Engineer: The target is a class I/II aminotransferase large domain-containing protein from a Deltaproteobacteria bacterium.

Target sequence: MQQILPSMGQATVDVSIYQKLRDRFYEMLTGLGFEVVLPQGAFYLFPKSPEADDVAFVRRAQQERILLVPGSGFGGPGHFRISICCSEEDIERSRPGFEKLADHYGLRK

Starting design, a 64-residue helical minibinder: SMDFKELMKKAAKRGKKAGEKAFKIMFSYMIGKLDYDDAIKQLEANGFKELAEFLKEEVKRIFN

Predicted complex (target, then binder):
């Protein structure tokens, strides 16, 4: 949990760390065929759920040990939320699960 | 278009506590402790009108 939460007492909160992690996650997901609008905010991604029922998608992702949240509480039904509060190692550890999800929904070209 | 990094810097220029408050609100939205309506309400109540407009535009762009 090393670089996810910079000290809140510092005079400079460096959102660039979160921007780089967001971009890394975005590249992985789009490379697997997920539809994602790149947010300007650094702390989240809201990829489009590959099925209309985003809760059902989130439950399937949990079976692949990927913990997601449906987007509906954040103004985005039919999307799911990824919080950018992880390391590059965490992003790469999630890759096999997202690959299985992409294959299941036929997202890879 | 509004630069999120510049808006966070602008909030921090109001003072250390203002910057920490803006970060806490945006981070709480990120981790699911605040839903959209509550995040907007708190940003506006704390005088972060530009951040509130940024989030409103962001949600429209991402989800529409």
């Amino acid at each position: 949990m090393q670089q996810i939460l910079p000290s809140m007492g510092q005079a400079t909160v460096d959102v660039s760390i979160y921007q780089k992690l967001r971009d890394r996650f975005y590249e992985m997901l789009t490379g697997l065929g997920f539809e994602v609008v790149l947010p300007q905010g650094a702390f989240y991604l809201f990829p489009k759920s590959p099925e209309a029922d985003d809760v059902a998608f989130v439950r399937r992702a949990q079976q692949e040990r990927i913990l997601l949240v449906p987007g509906s509480g954040f103004g985005g039904p039919g999307h799911f939320r990824i919080s950018i509060c992880c390391s590059e190692e965490d992003i790469e550890r999630s890759r096999p699960g997202f690959e299985k999800l992409a294959d299941h929904y036929g997202l890879r070209k | 278009s509004m630069d999120f990094k510049e808006l966070m810097k602008k909030a921090a220029k109001r003072g250390k506590k203002a910057g920490e408050k803006a970060f806490k609100i945006m981070f709480s939205y990120m981790i699911g402790k605040l839903d959209y309506d509550d995040a907007i309400k708190q940003l506006e109540a704390n005088g972060f009108k530009e951040l509130a407009e940024f989030l409103k535009e962001e949600v429209k762009r991402i989800f529409n």

What is the site like?

Analyst: It combines a helical patch around target Val15 with loops around Pro39 to Phe46, Gly75 and Arg81 to Cys85. Nothing here is measured: structures and outcomes alike are computed.

Engineer: The first trial is F54L. Binder Phe54, in helix 4, rests against target Gln40 and Gly41. Does predicted binding rise?

Analyst: No, it falls, and the starting design remains the running best. The complex cannot be modelled with confidence, so the reason is unclear.

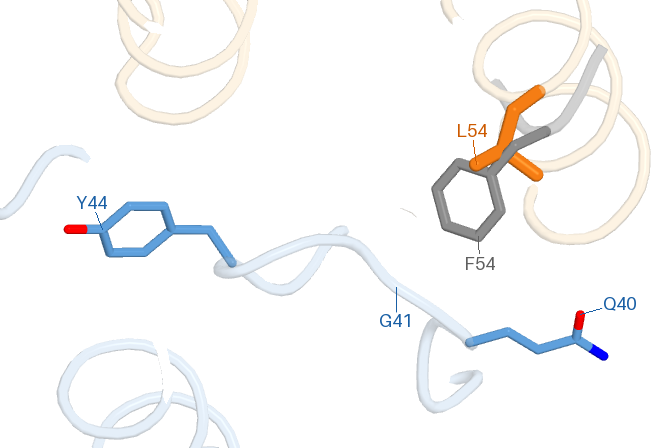
F54L near target Gln40, Gly41 and Tyr44, with the old side chain gray, the new one orange and target residues blue. The close-ups each come from a single predicted structure, whose polar contacts are dashed; the text goes by what most predictions agree on, which may be fewer bonds.

Engineer: Next come Y29F and E58Q together. Binder Tyr29, in helix 2, touches target Tyr44 and Phe74 and hydrogen-bonds to the Phe74 backbone. Binder Glu58, in helix 4, touches target Pro39, Gln40 and Tyr44, and hydrogen-bonds to Tyr44 and the Gln40 and Gly41 backbone. Better, worse or tie?

Analyst: Worse in the prediction, so both are dropped. No reliable placement emerges. Losing either the hydroxyl or the negative charge could matter, but this pair cannot separate them.

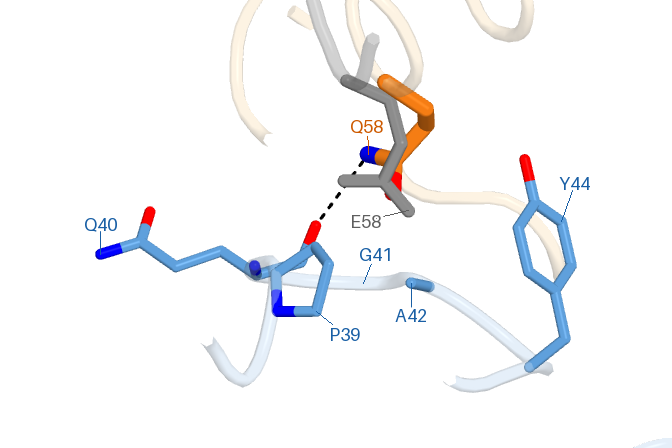
E58Q beside target Pro39 to Ala42 and Tyr44.

Engineer: What is the expected effect of E58D alone, shortening that same glutamate on the target's Gln40 loop?

Analyst: It is expected to enhance binding and becomes the running best. Asp58 keeps all the same partners, while binder Phe27 and Met30 gain target Tyr18, and binder Leu55 gains target Tyr44. The shorter acid may draw the binder closer while preserving its hydrogen bonds.

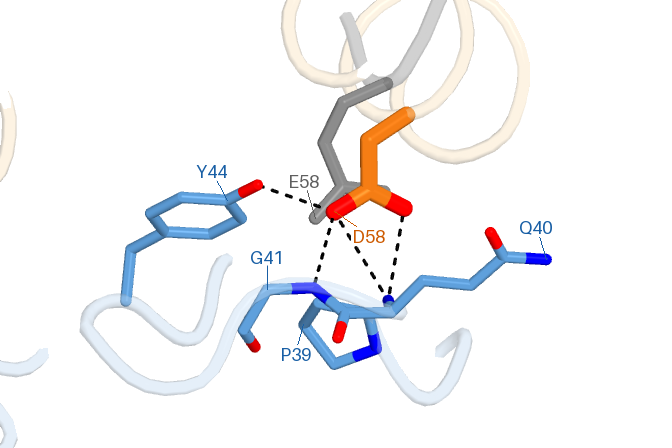
E58D among target Pro39, Gln40, Gly41 and Tyr44.

Engineer: In helix 4, Arg61 hydrogen-bonds to the target's Leu38 backbone, and Ile62 lies against target Val37, Pro39, Tyr44 and Phe46. How do R61K and I62L together affect recognition?

Analyst: Predicted recognition suffers badly, and neither is kept. The binder has no dependable modelled position. Lysine offers fewer hydrogen-bonding options and leucine branches differently, but either substitution could be responsible.

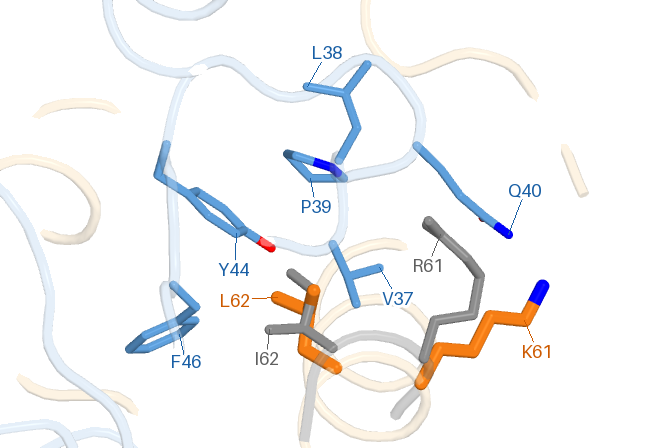
R61K and I62L near target Val37 to Gln40, Tyr44 and Phe46.

Engineer: Binder Lys5, in helix 1, touches target Val15. Does binding rise with K5L?

Analyst: No, predicted binding stays about flat, so lysine stays. Leucine retains target Val15 and adds Thr12, suggesting that extra hydrophobic contact here is worth little.

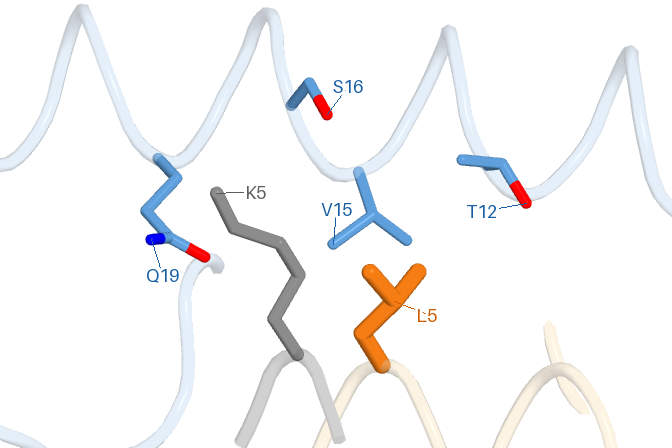
K5L near target Thr12, Val15, Ser16 and Gln19.

Engineer: Phe23, in helix 2, sits against target Phe43. How would you tag F23W?

Analyst: A predicted tie, and it is not adopted. Tryptophan keeps target Phe43 and reaches Pro6, Met8 and Tyr18, while binder Glu20 meets target Gly9. There seems to be room for the larger ring, but little reward.

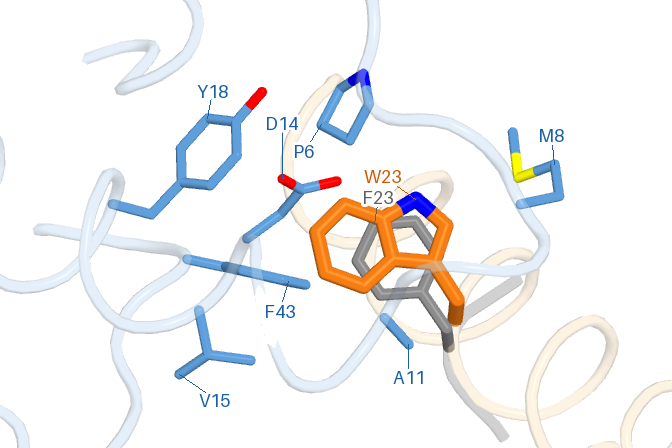
F23W with target Pro6, Met8, Tyr18 and Phe43.

Engineer: Binder Tyr29 now touches target Tyr44 and Phe74, with a backbone hydrogen bond to Arg81. What should Y29W do?

Analyst: It is expected to strengthen binding and joins the running best. Trp29 lies against target Tyr44 and Phe46 and keeps the Arg81 bond. Binder Phe23, Arg61 and Phe63 gain target Tyr18, Gln40 and Phe74, respectively. The broader ring probably fills this aromatic patch better.

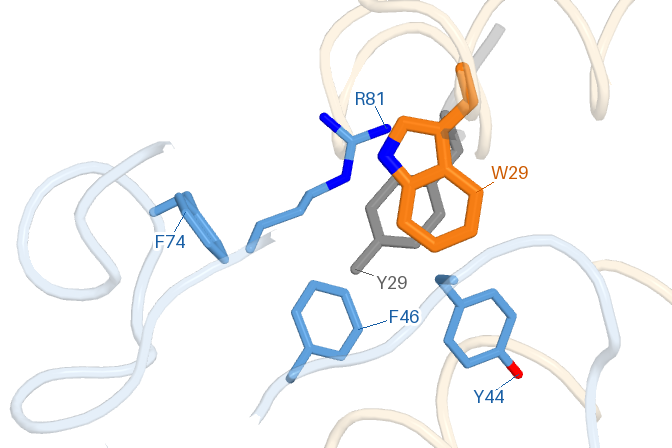
Y29W among target Tyr44, Phe46, Phe74 and Arg81.

Engineer: Its neighbor Met30 contacts target Tyr18 and Phe43, and its backbone bonds to Arg81. What does M30A do to recognition?

Analyst: Predicted recognition improves greatly, giving a new running best. Ala30 touches target Phe43 and Tyr44, with backbone bonds to Arg81 and Ser83. Binder Phe27 gains target Phe43 and Cys85, although binder Phe23, Ile62 and Phe63 lose target Val13, Val37 and Phe74, respectively. Removing bulk plausibly lets helix 2 settle against the target.

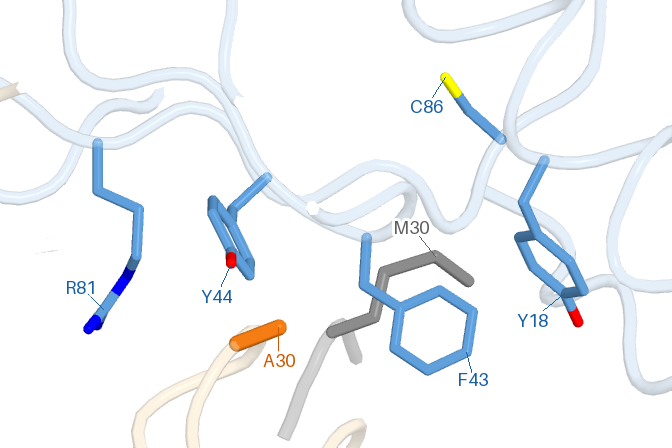
M30A near target Tyr18, Phe43, Tyr44 and Arg81.

Engineer: Phe4, in helix 1, nestles against target Val15, Gly41, Ala42 and Phe43. Does F4V raise binding?

Analyst: No, predicted binding falls, so Phe4 stays. Valine keeps only target Gly41, though binder Phe23 regains target Val13. Valine is probably too short to bridge the target's helix and loop.

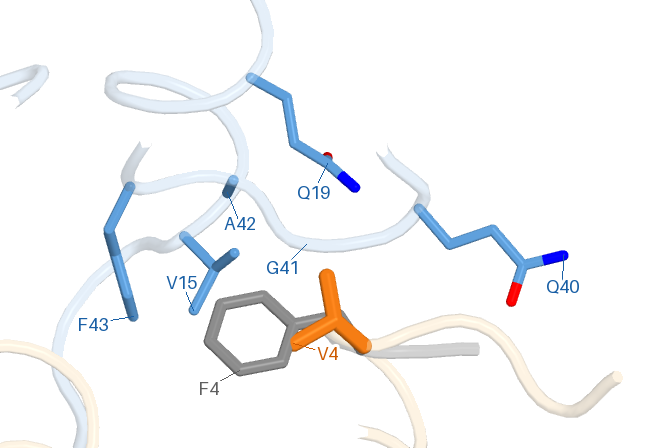
F4V near target Val15, Gly41, Ala42 and Phe43.

Engineer: Back to binder Phe54, resting on target Gln40 and Gly41. Is F54Q better, worse or a tie?

Analyst: A tie in the prediction, leaving the running best unchanged. Gln54 touches and hydrogen-bonds to target Gln40, which binder Glu57 now bonds to as well. Binder Ile62 gains target Val37 and a backbone bond to His79. These contacts may offset the lost ring, whereas leucine, tried on an earlier design, lacks a polar group.

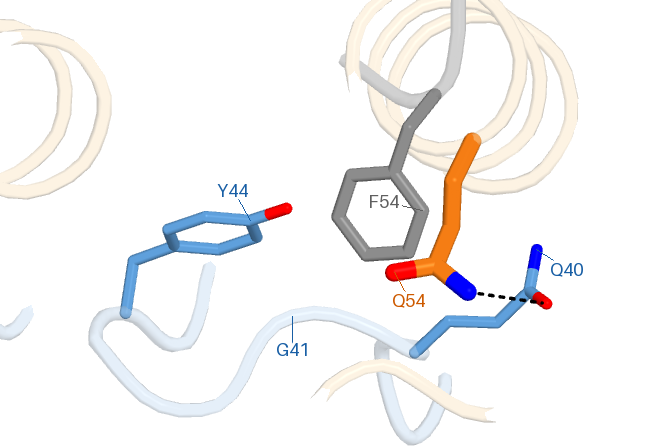
F54Q beside target Gln40, Gly41 and Tyr44.

Engineer: Phe27, in helix 2, contacts target Tyr18, Phe43 and Cys85. What effect is expected from F27M?

Analyst: Essentially none on predicted binding, so phenylalanine remains. Methionine loses target Cys85 but holds Tyr18 and Phe43, suggesting that a flexible hydrophobic chain can do most of this job.

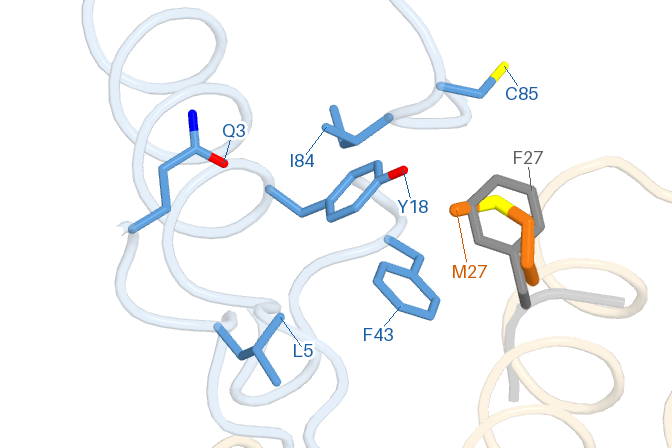
F27M near target Tyr18, Phe43, Ile84 and Cys85.

Engineer: Now I31N is paired with F54Q. Ile31, in helix 2, touches target Ser83, and binder Phe54 still meets target Gln40 and Gly41. How does recognition respond?

Analyst: Predicted recognition improves, and both enter the running best. Asn31 hydrogen-bonds to target Ser83, and Gln54 rests on target Gln40. Binder Lys5 gains target Ser16, and binder Ile62 again gains its Val37 and His79 contacts. Since F54Q alone ties, I31N likely makes the difference by giving the serine hydroxyl a polar partner, though it may need Gln54 alongside.

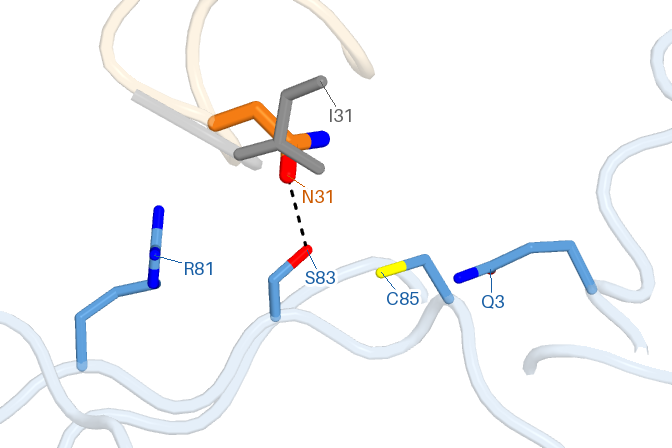
I31N near target Arg81, Ser83 and Cys85.

Engineer: Glu20, in helix 2, touches the target's Met8. Does E20K increase binding?

Analyst: No, it stays roughly level in the prediction, and Glu20 is retained. Lysine only grazes target Val13. With the charge reversed to so little effect, this position looks peripheral.

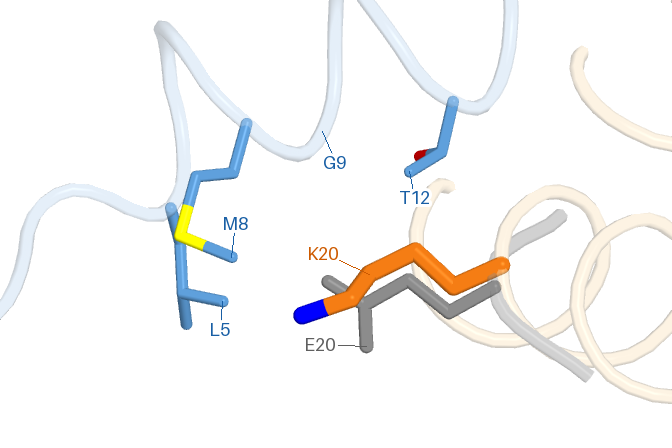
E20K near target Leu5, Met8, Gly9 and Thr12.

Engineer: Binder Lys5 now lies against target Val15 and Ser16. Which tag fits K5V?

Analyst: A predicted tie, so it is not carried forward. Valine keeps both contacts and adds target Gln19. As with leucine, the exact side chain seems to matter little here.

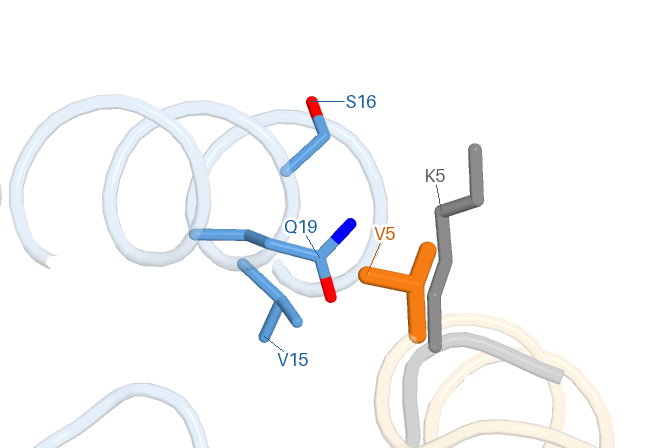
K5V beside target Val15, Ser16 and Gln19.

Engineer: The binder's own Met8, in helix 1, contacts target Val15. What do you expect from M8L?

Analyst: It is expected to diminish binding, so methionine stays. Leucine still touches target Val15. Binder Lys5 trades packing for a hydrogen bond with target Ser16, and binder Asn31 gains a backbone bond to target Arg81. These contacts do not explain the decline.

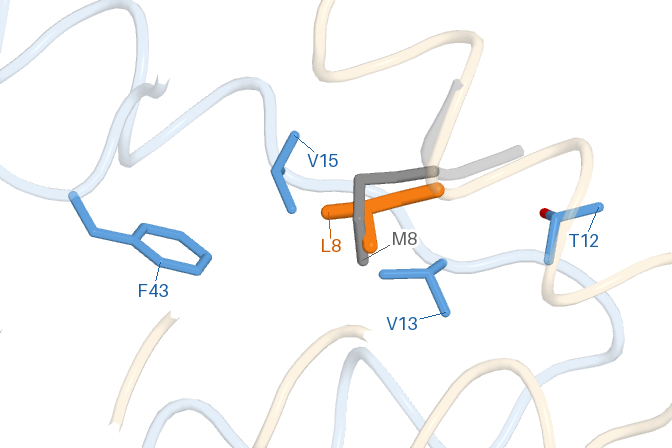
Binder M8L near target Thr12, Val13, Val15 and Phe43.

Engineer: Binder Asp58 touches target Pro39, Gln40 and Tyr44, and hydrogen-bonds to Tyr44 and the Gln40 and Gly41 backbone. How does restoring glutamate with D58E affect recognition?

Analyst: Predicted recognition suffers severely, and Asp58 remains. Glutamate keeps the same partners, but the binder shifts: its Phe4 leaves target Val15, Ala42 and Phe43 and meets Gln40 instead. The extra methylene apparently preserves the local bonds at the cost of packing elsewhere, consistent with the earlier E58D result.

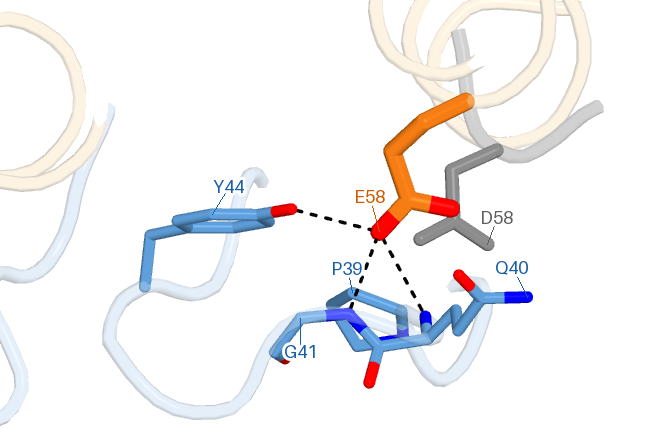
D58E among target Pro39, Gln40, Gly41 and Tyr44.

Engineer: Phe63, in helix 4, lies against target Phe46, Phe74, Gly75, Gly76 and His79. Does binding rise with F63Q?

Analyst: No, it is predicted to fall, and the substitution is dropped. Glutamine makes only a hydrogen bond to the target's Gly75 backbone, and binder Ile62 loses target Pro39 and His79. Binder Trp29 gains target Arg81 and binder Asn31 gains target Cys85, but these apparently cannot replace a flat ring covering an aromatic, glycine-rich surface.

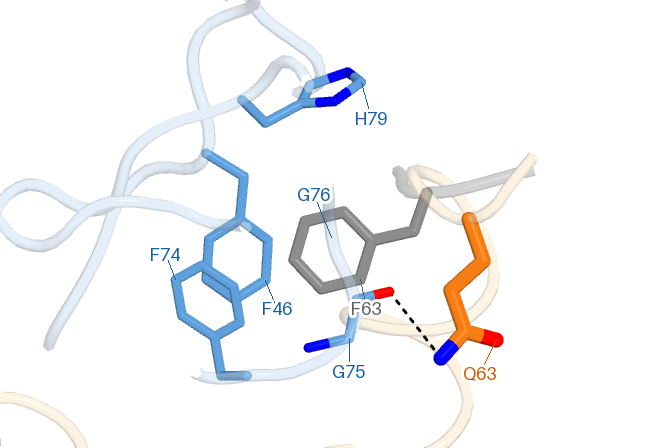
F63Q near target Phe46, Phe74, Gly75, Gly76 and His79.

Engineer: Which design is best overall?

Analyst: The one carrying Y29W, M30A, I31N, F54Q and E58D. Its predicted binding is far better than the start's, and its interface is modelled with confidence.

Final sequence: SMDFKELMKKAAKRGKKAGEKAFKIMFSWANGKLDYDDAIKQLEANGFKELAEQLKEDVKRIFN

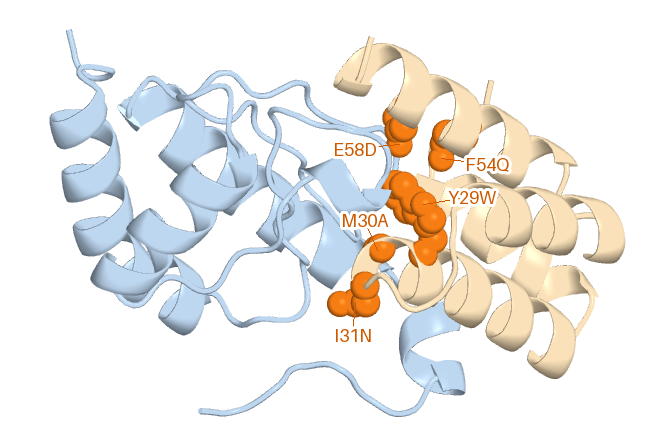
The whole final complex, with the target pale blue, the binder pale orange and side chains that differ from the start as orange spheres.

Engineer: So what does this target want from a binder?

Analyst: The predictions favor aromatic rings at three binder positions: Phe4 between target Val15 and Phe43, Trp29 against target Tyr44, Phe46 and Phe74, and Phe63 over the target's Gly75 loop. They favor a small side chain, alanine, at 30, a short acid at 58 to bond with the target's Gln40 loop and Tyr44, and probably asparagine at 31 facing target Ser83.

Binder positions 5 and 20 look permissive, 23 and 27 accept the other large hydrophobic residues tried, and 54 accepts glutamine. The predictions argue against valine at 4, glutamine at 63, methionine at 30, glutamate at 58, and leucine at 8 or 54. The pairs Y29F with E58Q and R61K with I62L also fare poorly, without showing which member is responsible.